Designing a minibinder for an archaeal FeoA-like domain

How can a small helical protein grip a surface where greasy side chains lie among charges and backbone groups? It has to cover the nonpolar parts without stranding polar atoms that were well served by water. That is the problem posed by this site on a FeoA-like domain-containing protein from a Micrarchaeota archaeon.

Target sequence: MAKVSLRALNERESGIVVKIDAEPQLRRHLTEMGFDPGSIITVINKGMAGLMVVQIKGCCRVAVSREMAGQIYVDKLEEEFRPGPCGHRRGRRGMGRRHRWW

Starting binder, 78 residues: QSVEEILVKLLKQADSALGIITALNFILHQFEKSKDKEKFIKFVKGIWKKAVKEKPKLKKFEEMFEAFMEFLEEMINQ

Structure prediction before any mutation:
């Protein structure tokens, strides 16, 4: 998998956080927001004016600036969201929705 | 503290992108809890206008705020 910054991902792309390369205080804030290594991040909105909204671990939406996103490195996953290639999933089937968990 | 008091304080303290992002994430989380999402958006826009009037330096973040509010409006319609 290619290692890229979160800023380089486009809407609907996902990655797994590898590290945060930022000043310690900012790194602590980003970790508290949910960007700890191993977290799966999906880009929800890559809005204008230097703002991105992402979904962390499939549940929590968080806004970050593009500058902050540029300091978060991820292992990029396959371009489409995960694993519904053949309409299967572990667990649920027969319907094309997944919505939620908690 | 009320949602308004917290947001006003966050905006008064916001001198950098991190401060603004903190305020936007607070707005996002309160928006998700709100029962009347359209009314909440109007309420936040009013707070922003007053905050910019008191602290003109916030105006450099106005495009970011407007983009964020448009995103919230899109969430209502999803």
């Amino acid at each position: 998998m290619a290692k890229v910054s979160l800023r380089a991902l486009n809407e609907r792309e996902s990655g797994i956080v590898v590290k945060i390369d930022a000043e310690p205080q900012l790194r602590r804030h980003l970790t508290e927001m949910g960007f700890d290594p191993g977290s799966i991040i999906t880009v929800i909105n890559k809005g204008m004016a230097g703002l991105m909204v992402v979904q962390i671990k499939g549940c929590c939406r968080v806004a970050v600036s593009r500058e902050m996103a540029g300091q978060i490195y991820v292992d990029k996953l396959e371009e489409e969201f995960r694993p519904g290639p053949c309409g299967h999933r572990r667990g649920r089937r027969g319907m094309g929705r997944r919505h939620r968990w908690w | 503290q009320s949602v308004e008091e917290i947001l006003v304080k966050l905006l008064k303290q916001a001198d950098s992108a991190l401060g603004i992002i903190t305020a936007l994430n607070f707005i996002l989380h309160q928006f998700e809890k709100s029962k009347d999402k359209e009314k909440f958006i109007k309420f936040v826009k009013g707070i922003w206008k007053k905050a910019v009037k008191e602290k003109p330096k916030l105006k450099k973040f106005e495009e970011m705020f407007e983009a964020f509010m448009e995103f919230l409006e899109e969430m209502i319609n999803q």

Every structure here, and every gain, loss or lack of change in binding, is estimated by computation rather than measured.

The binder initially meets the target through helix 2 (L18, I21, L24, N25, L28) and helix 4 (M64, A67, F68, F71). Substitutions are always in the binder, and each variant is compared with the baseline, the best design up to that point.

What does A67L + M75F do to helix 4? Computed binding goes down sharply. L67 rests against target A49 instead of M48, and F75 reaches target W102, whereas the methionine only grazed R61. On helix 2, I21 loses target S65 and L24 loses target L51. The added bulk may disturb the fit, though neither substitution can be singled out.

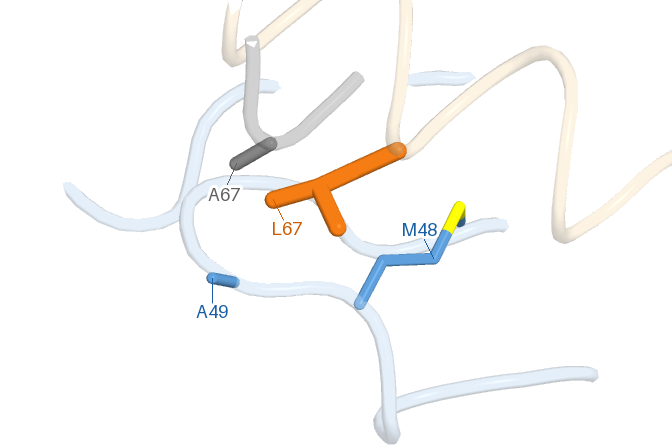
A67L near target M48 and A49, with the old side chain gray, the new one orange and target residues blue. Each close-up shows one of several predicted models, with close polar atoms joined by dashes; only those that persist from model to model count as bonds in the text.

How does I21Y + L28F + F71M fare? It is predicted to be very harmful. In the baseline, I21 lies against target V64, S65 and M68, L28 against R61, and F71 against I44, N45 and V53. The variant cannot be placed reliably on the target, so there are no new contacts to interpret.

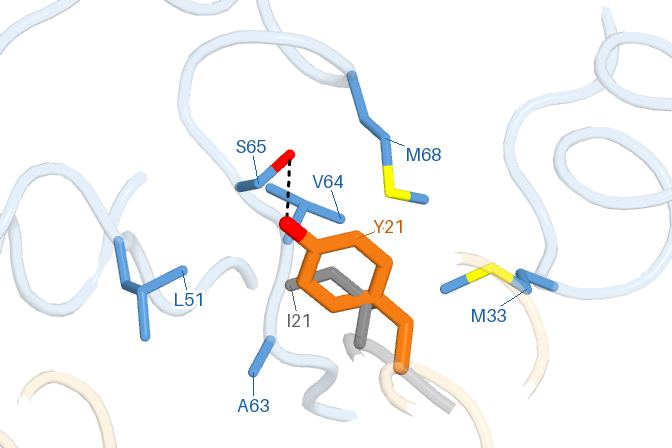
I21Y with target M33, L51, A63, V64, S65 and M68.

What follows from L18F + E32K on helix 2? Computed binding drops steeply, and the binder changes position. F18 extends the leucine's contact with target H29 to L26 and M68, so touching more residues is no guarantee of improvement. K32, like the glutamate before it, just brushes target R61. Either the bulky ring or a positive charge near arginine could be responsible.

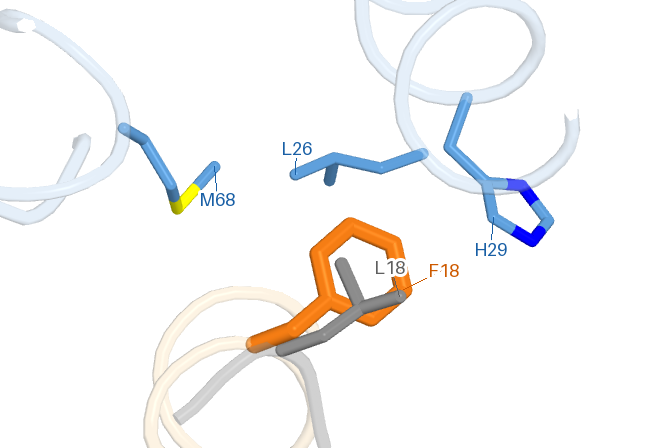
L18F with target L26, H29 and M68.

What is the effect of A17E + K37P? Computed binding goes up. Neither original residue has a lasting target contact, and P37, in helix 3, has none either. E17 on helix 2, however, lies against target S65 and hydrogen-bonds to it, despite the like charge of target E67 nearby. That bond is a plausible source of the gain, although the proline may contribute. Both substitutions enter the baseline.

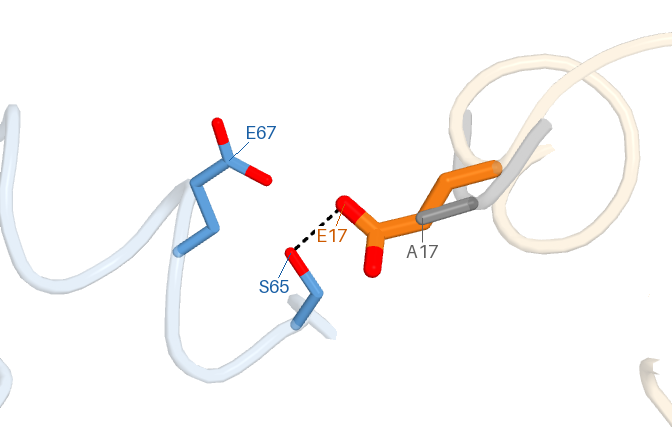
A17E with target S65 and E67.

Does Q13G, in helix 1, make a difference? It is predicted to be harmless, with binding about the same. Neither glutamine nor glycine steadily contacts the target, which fits that result. The baseline keeps Q13.

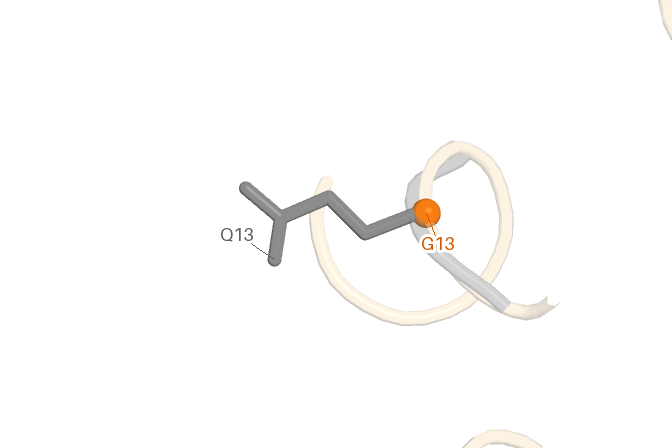
Q13G, with the old binder overlaid on the new pose and no target residue near enough to draw.

What happens with L24V + F71L? Computed binding goes down. The shorter V24 gives up target L51 and only skims A63. L71 keeps the ring's contacts with target N45 and V53 and adds L51, while the binder resettles and L28 reaches target V53. Smaller side chains may fill this largely nonpolar patch less well.

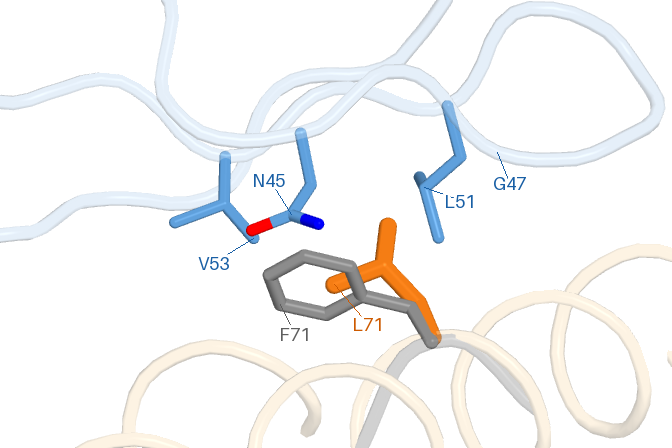
F71L with target N45, G47, L51 and V53, the old binder overlaid on the new pose.

How does E17N compare with the baseline? It is predicted to be harmful. Asparagine still touches target S65 but hydrogen-bonds to target E67 instead. Although this removes the pairing of like charges, the longer glutamate's bond to S65 appears to be worth more.

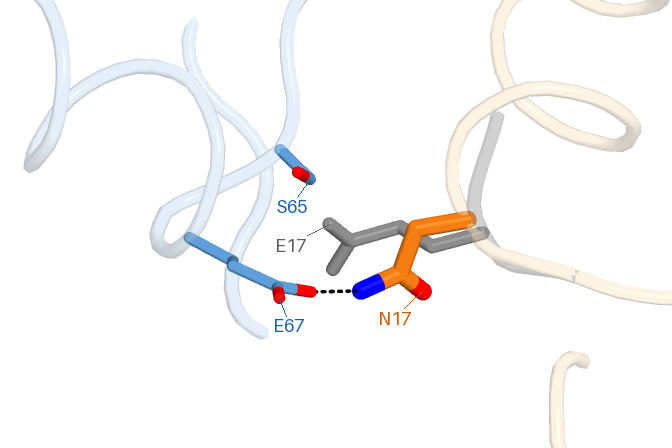
E17N with target S65 and E67, the old binder overlaid on the new pose.

What does N25Y do in the middle of helix 2? Computed binding falls a long way. N25 sits against target V62 and A63 and hydrogen-bonds to the backbone of A63, while tyrosine retains only the V62 contact. A compact amide probably suits this strand because it can satisfy a backbone group at close range.

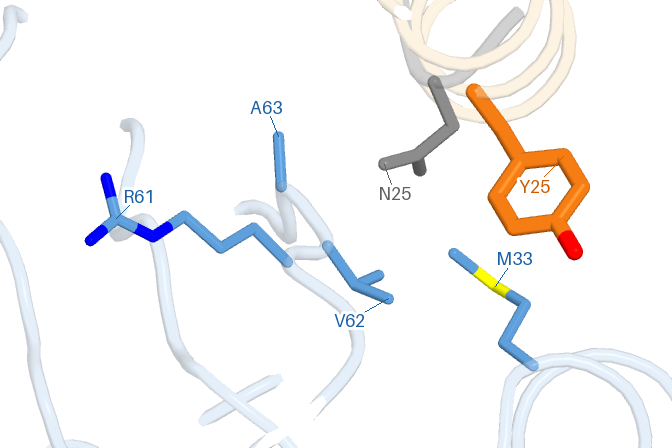
N25Y with target M33, R61, V62 and A63.

Where does E32Q + F68S + M75Q lead? The combination is predicted to be harmful, and the binder moves. Q75 gains a hydrogen bond to target R61, which methionine merely brushed, and position 32 remains in marginal contact with that arginine. Where F68 pressed against target L51, serine scarcely reaches L51 or M48. Lost nonpolar cover may outweigh the new bond, but the effects are not separated.

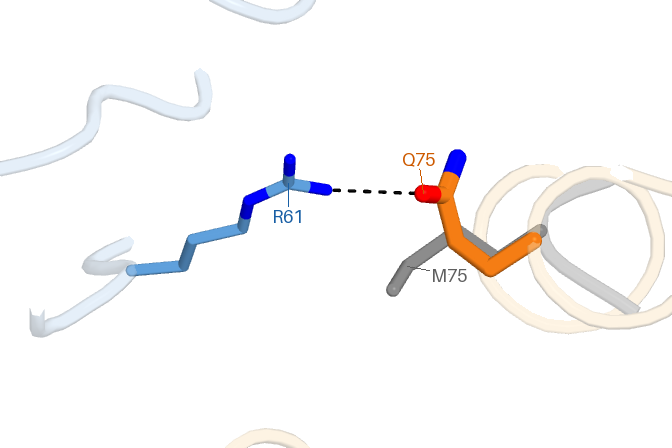
M75Q with target R61.

What comes of I21V + F71S? Computed binding goes down by a wide margin. I21 spans target A63, V64, S65 and M68, but valine keeps only M68. S71 trades the ring's packing against target N45 and V53 for a hydrogen bond to N45. The binder slides, bringing F68 to target A63, M75 to target V53 and E74 into a hydrogen bond with target N45. These additions apparently cannot make up for shrinking two hydrophobic side chains.

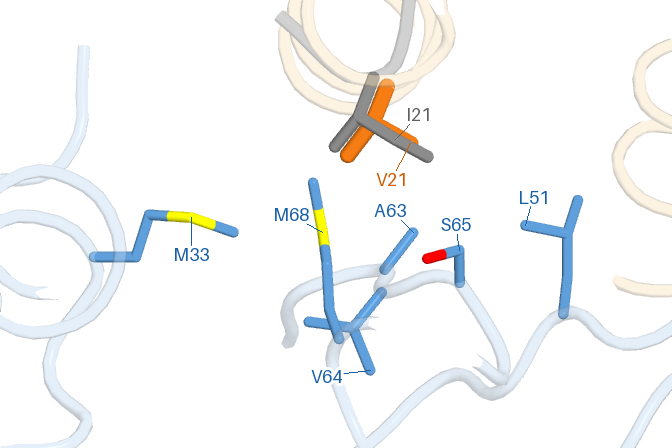
I21V with target M33, L51, A63, V64, S65 and M68.

And what about F71H on its own? It is predicted to be harmful. Histidine meets the same target residues, N45 and V53, though the binder sits differently. The contacts alone do not explain the loss, but a smaller, more polar ring may be a poorer partner for valine.

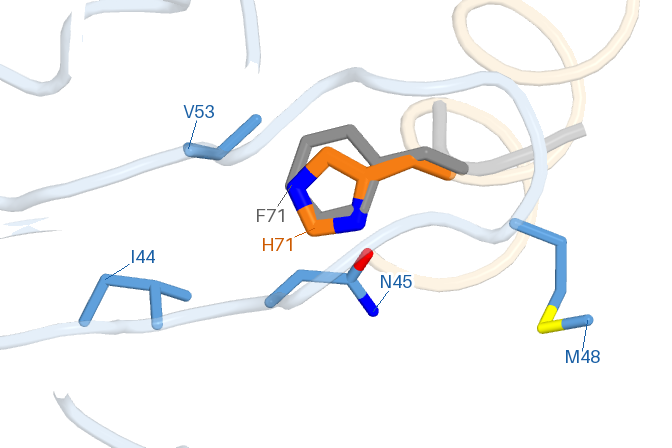
F71H with target I44, N45, M48 and V53.

How does L18V + T22D + E63K perform? It is predicted to be helpful. V18 only brushes target L26 and H29, where leucine lay against H29 and M68. D22 forms a hydrogen bond to target H29, whereas threonine had no stable contact. Binder position 63, on helix 4, grazes target A49 before and after, and E17 is no longer close to target E67. The smaller valine may let aspartate approach the histidine, but the credit belongs to the set, and all three join the baseline.

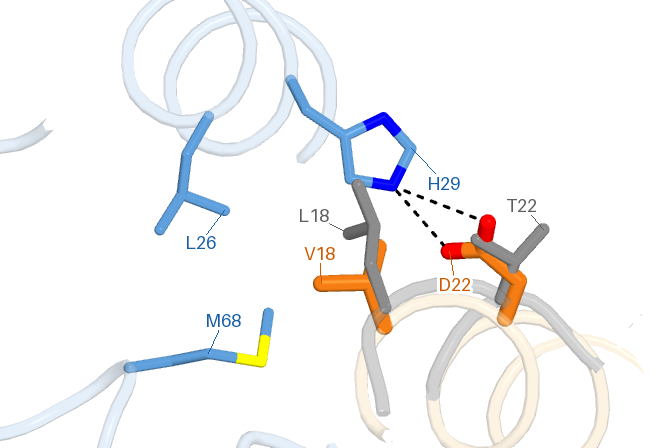
L18V + T22D with target L26, H29 and M68.

What does D22E, one methylene longer, change? Computed binding goes down. The hydrogen bond to target H29 dwindles to a glancing contact, the binder is displaced, and E17 is again near target E67. Since the charge at position 22 is unchanged, reach and geometry seem to matter.

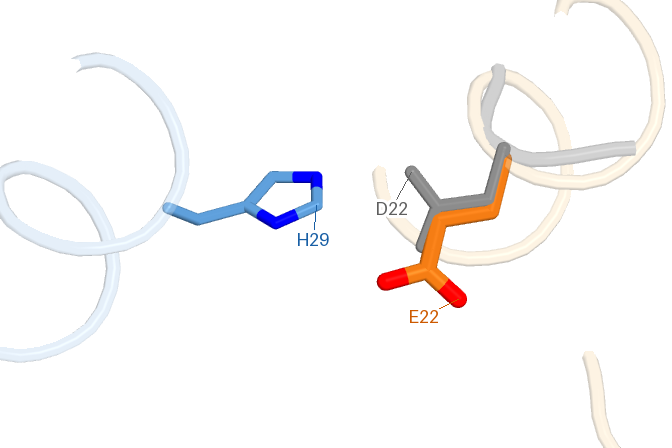
D22E with target H29.

What about a ring at the same position, D22F? This is predicted to be harmful. Phenylalanine leans on target H29 but cannot form the aspartate's hydrogen bond. V18 gains target M68, and E17 comes close to target E67. Both replacements for D22 suggest that its bond to histidine is valuable.

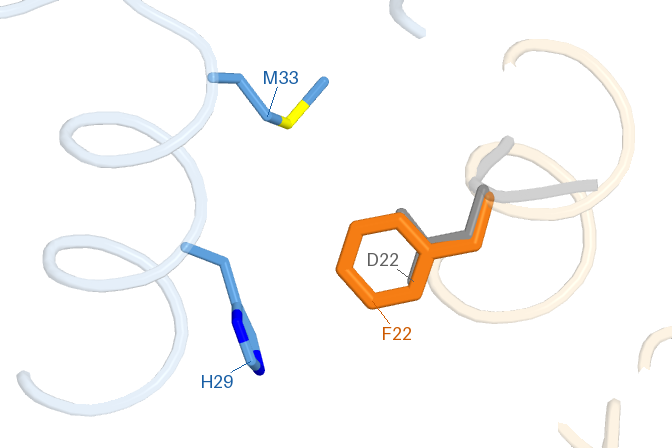
D22F with target H29 and M33.

How is A67F received on helix 4? Computed binding declines. Alanine lightly touches target M48, A49 and L51, while the ring makes fuller contact with G47, A49 and L51. L24 also meets target L51, and E17 approaches target E67. The extra contacts do not account for the decline, but the ring may be too large to sit comfortably beside this loop.

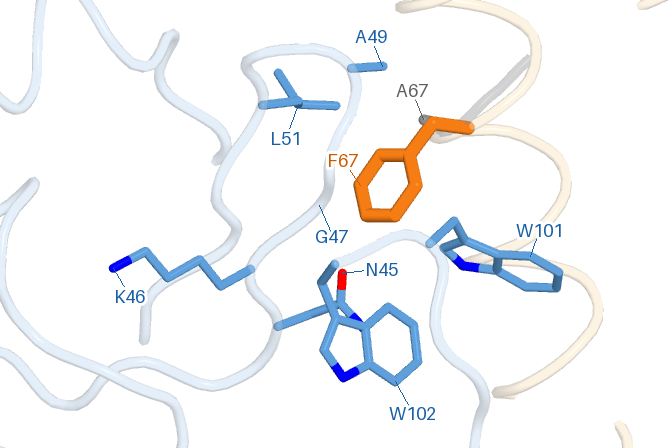
A67F with target N45, K46, G47, A49, L51, W101 and W102, the old binder overlaid on the new pose.

What does E32L do on helix 2? It is predicted to be harmful. Glutamate's slight contact with target R61 disappears, and leucine finds no steady partner. Elsewhere, L24 gains target L51 and F71 loses target I44. Even a loosely placed negative charge may be useful near the arginine.

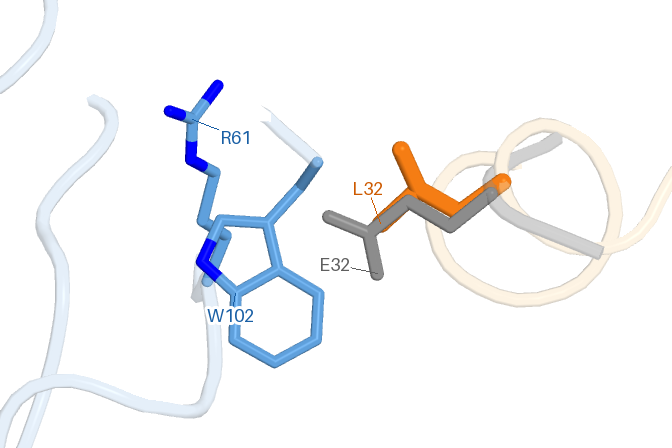
E32L with target R61 and W102.

What results from A67S? Computed binding goes up. In place of alanine's light contacts, serine nestles against target M48 and A49 and hydrogen-bonds to the backbone of A49. As the binder adjusts, L24 meets target L51, M64 meets target G50, and E32 forms a salt bridge with target R61. A small hydroxyl-bearing side chain seems to satisfy the loop without crowding it, and S67 enters the baseline.

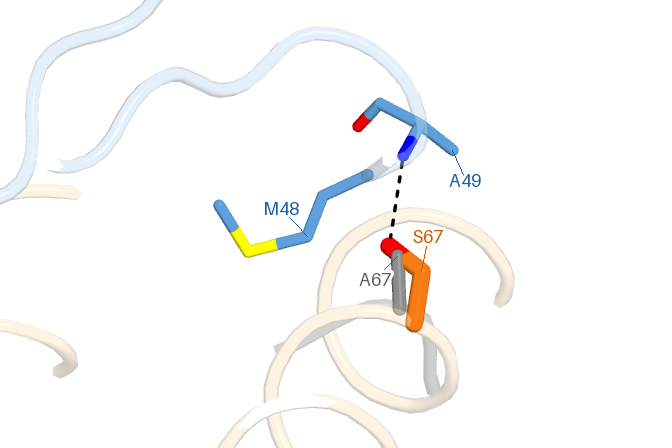
A67S with target M48 and A49, the old binder overlaid on the new pose.

The best design overall carries A17E + L18V + T22D + K37P + E63K + A67S. Its predicted binding is far better than that of the starting binder, and its interface is modelled with confidence.

Final sequence: QSVEEILVKLLKQADSEVGIIDALNFILHQFEKSKDPEKFIKFVKGIWKKAVKEKPKLKKFEKMFESFMEFLEEMINQ

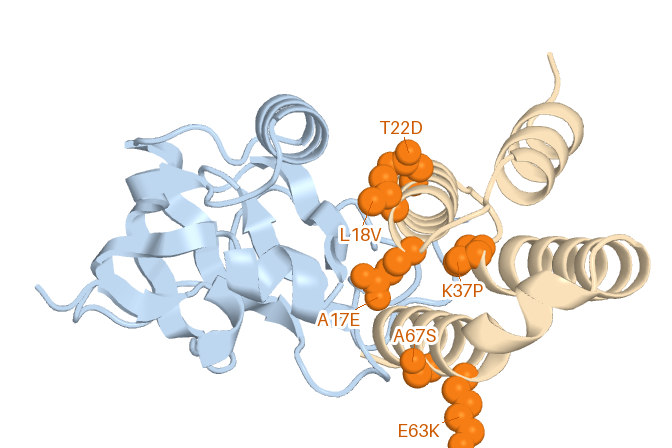
The whole final complex, with the target pale blue, the binder pale orange and side chains that differ from the start as orange spheres.

What, then, does this target want? The predictions favor a hydrophobic center, with binder I21 against target V64, S65 and M68, L28 against R61 and V62, and L24, M64 and F68 around L51. Binder F71 covers target N45, M48 and V53, and V18 touches target M68. Most of these positions were changed only in combination, and M64 not at all, so their individual importance is uncertain.

The predictions also favor polar side chains of the right length. Binder N25 and S67 bond to the target backbone at A63 and A49, respectively. Binder E17 bonds to target S65, D22 to target H29, and E32 pairs with target R61. They argue against large rings at binder positions 22, 25 and 67, a longer acid at 22, asparagine at 17, leucine at 32, and smaller or more polar replacements for F71.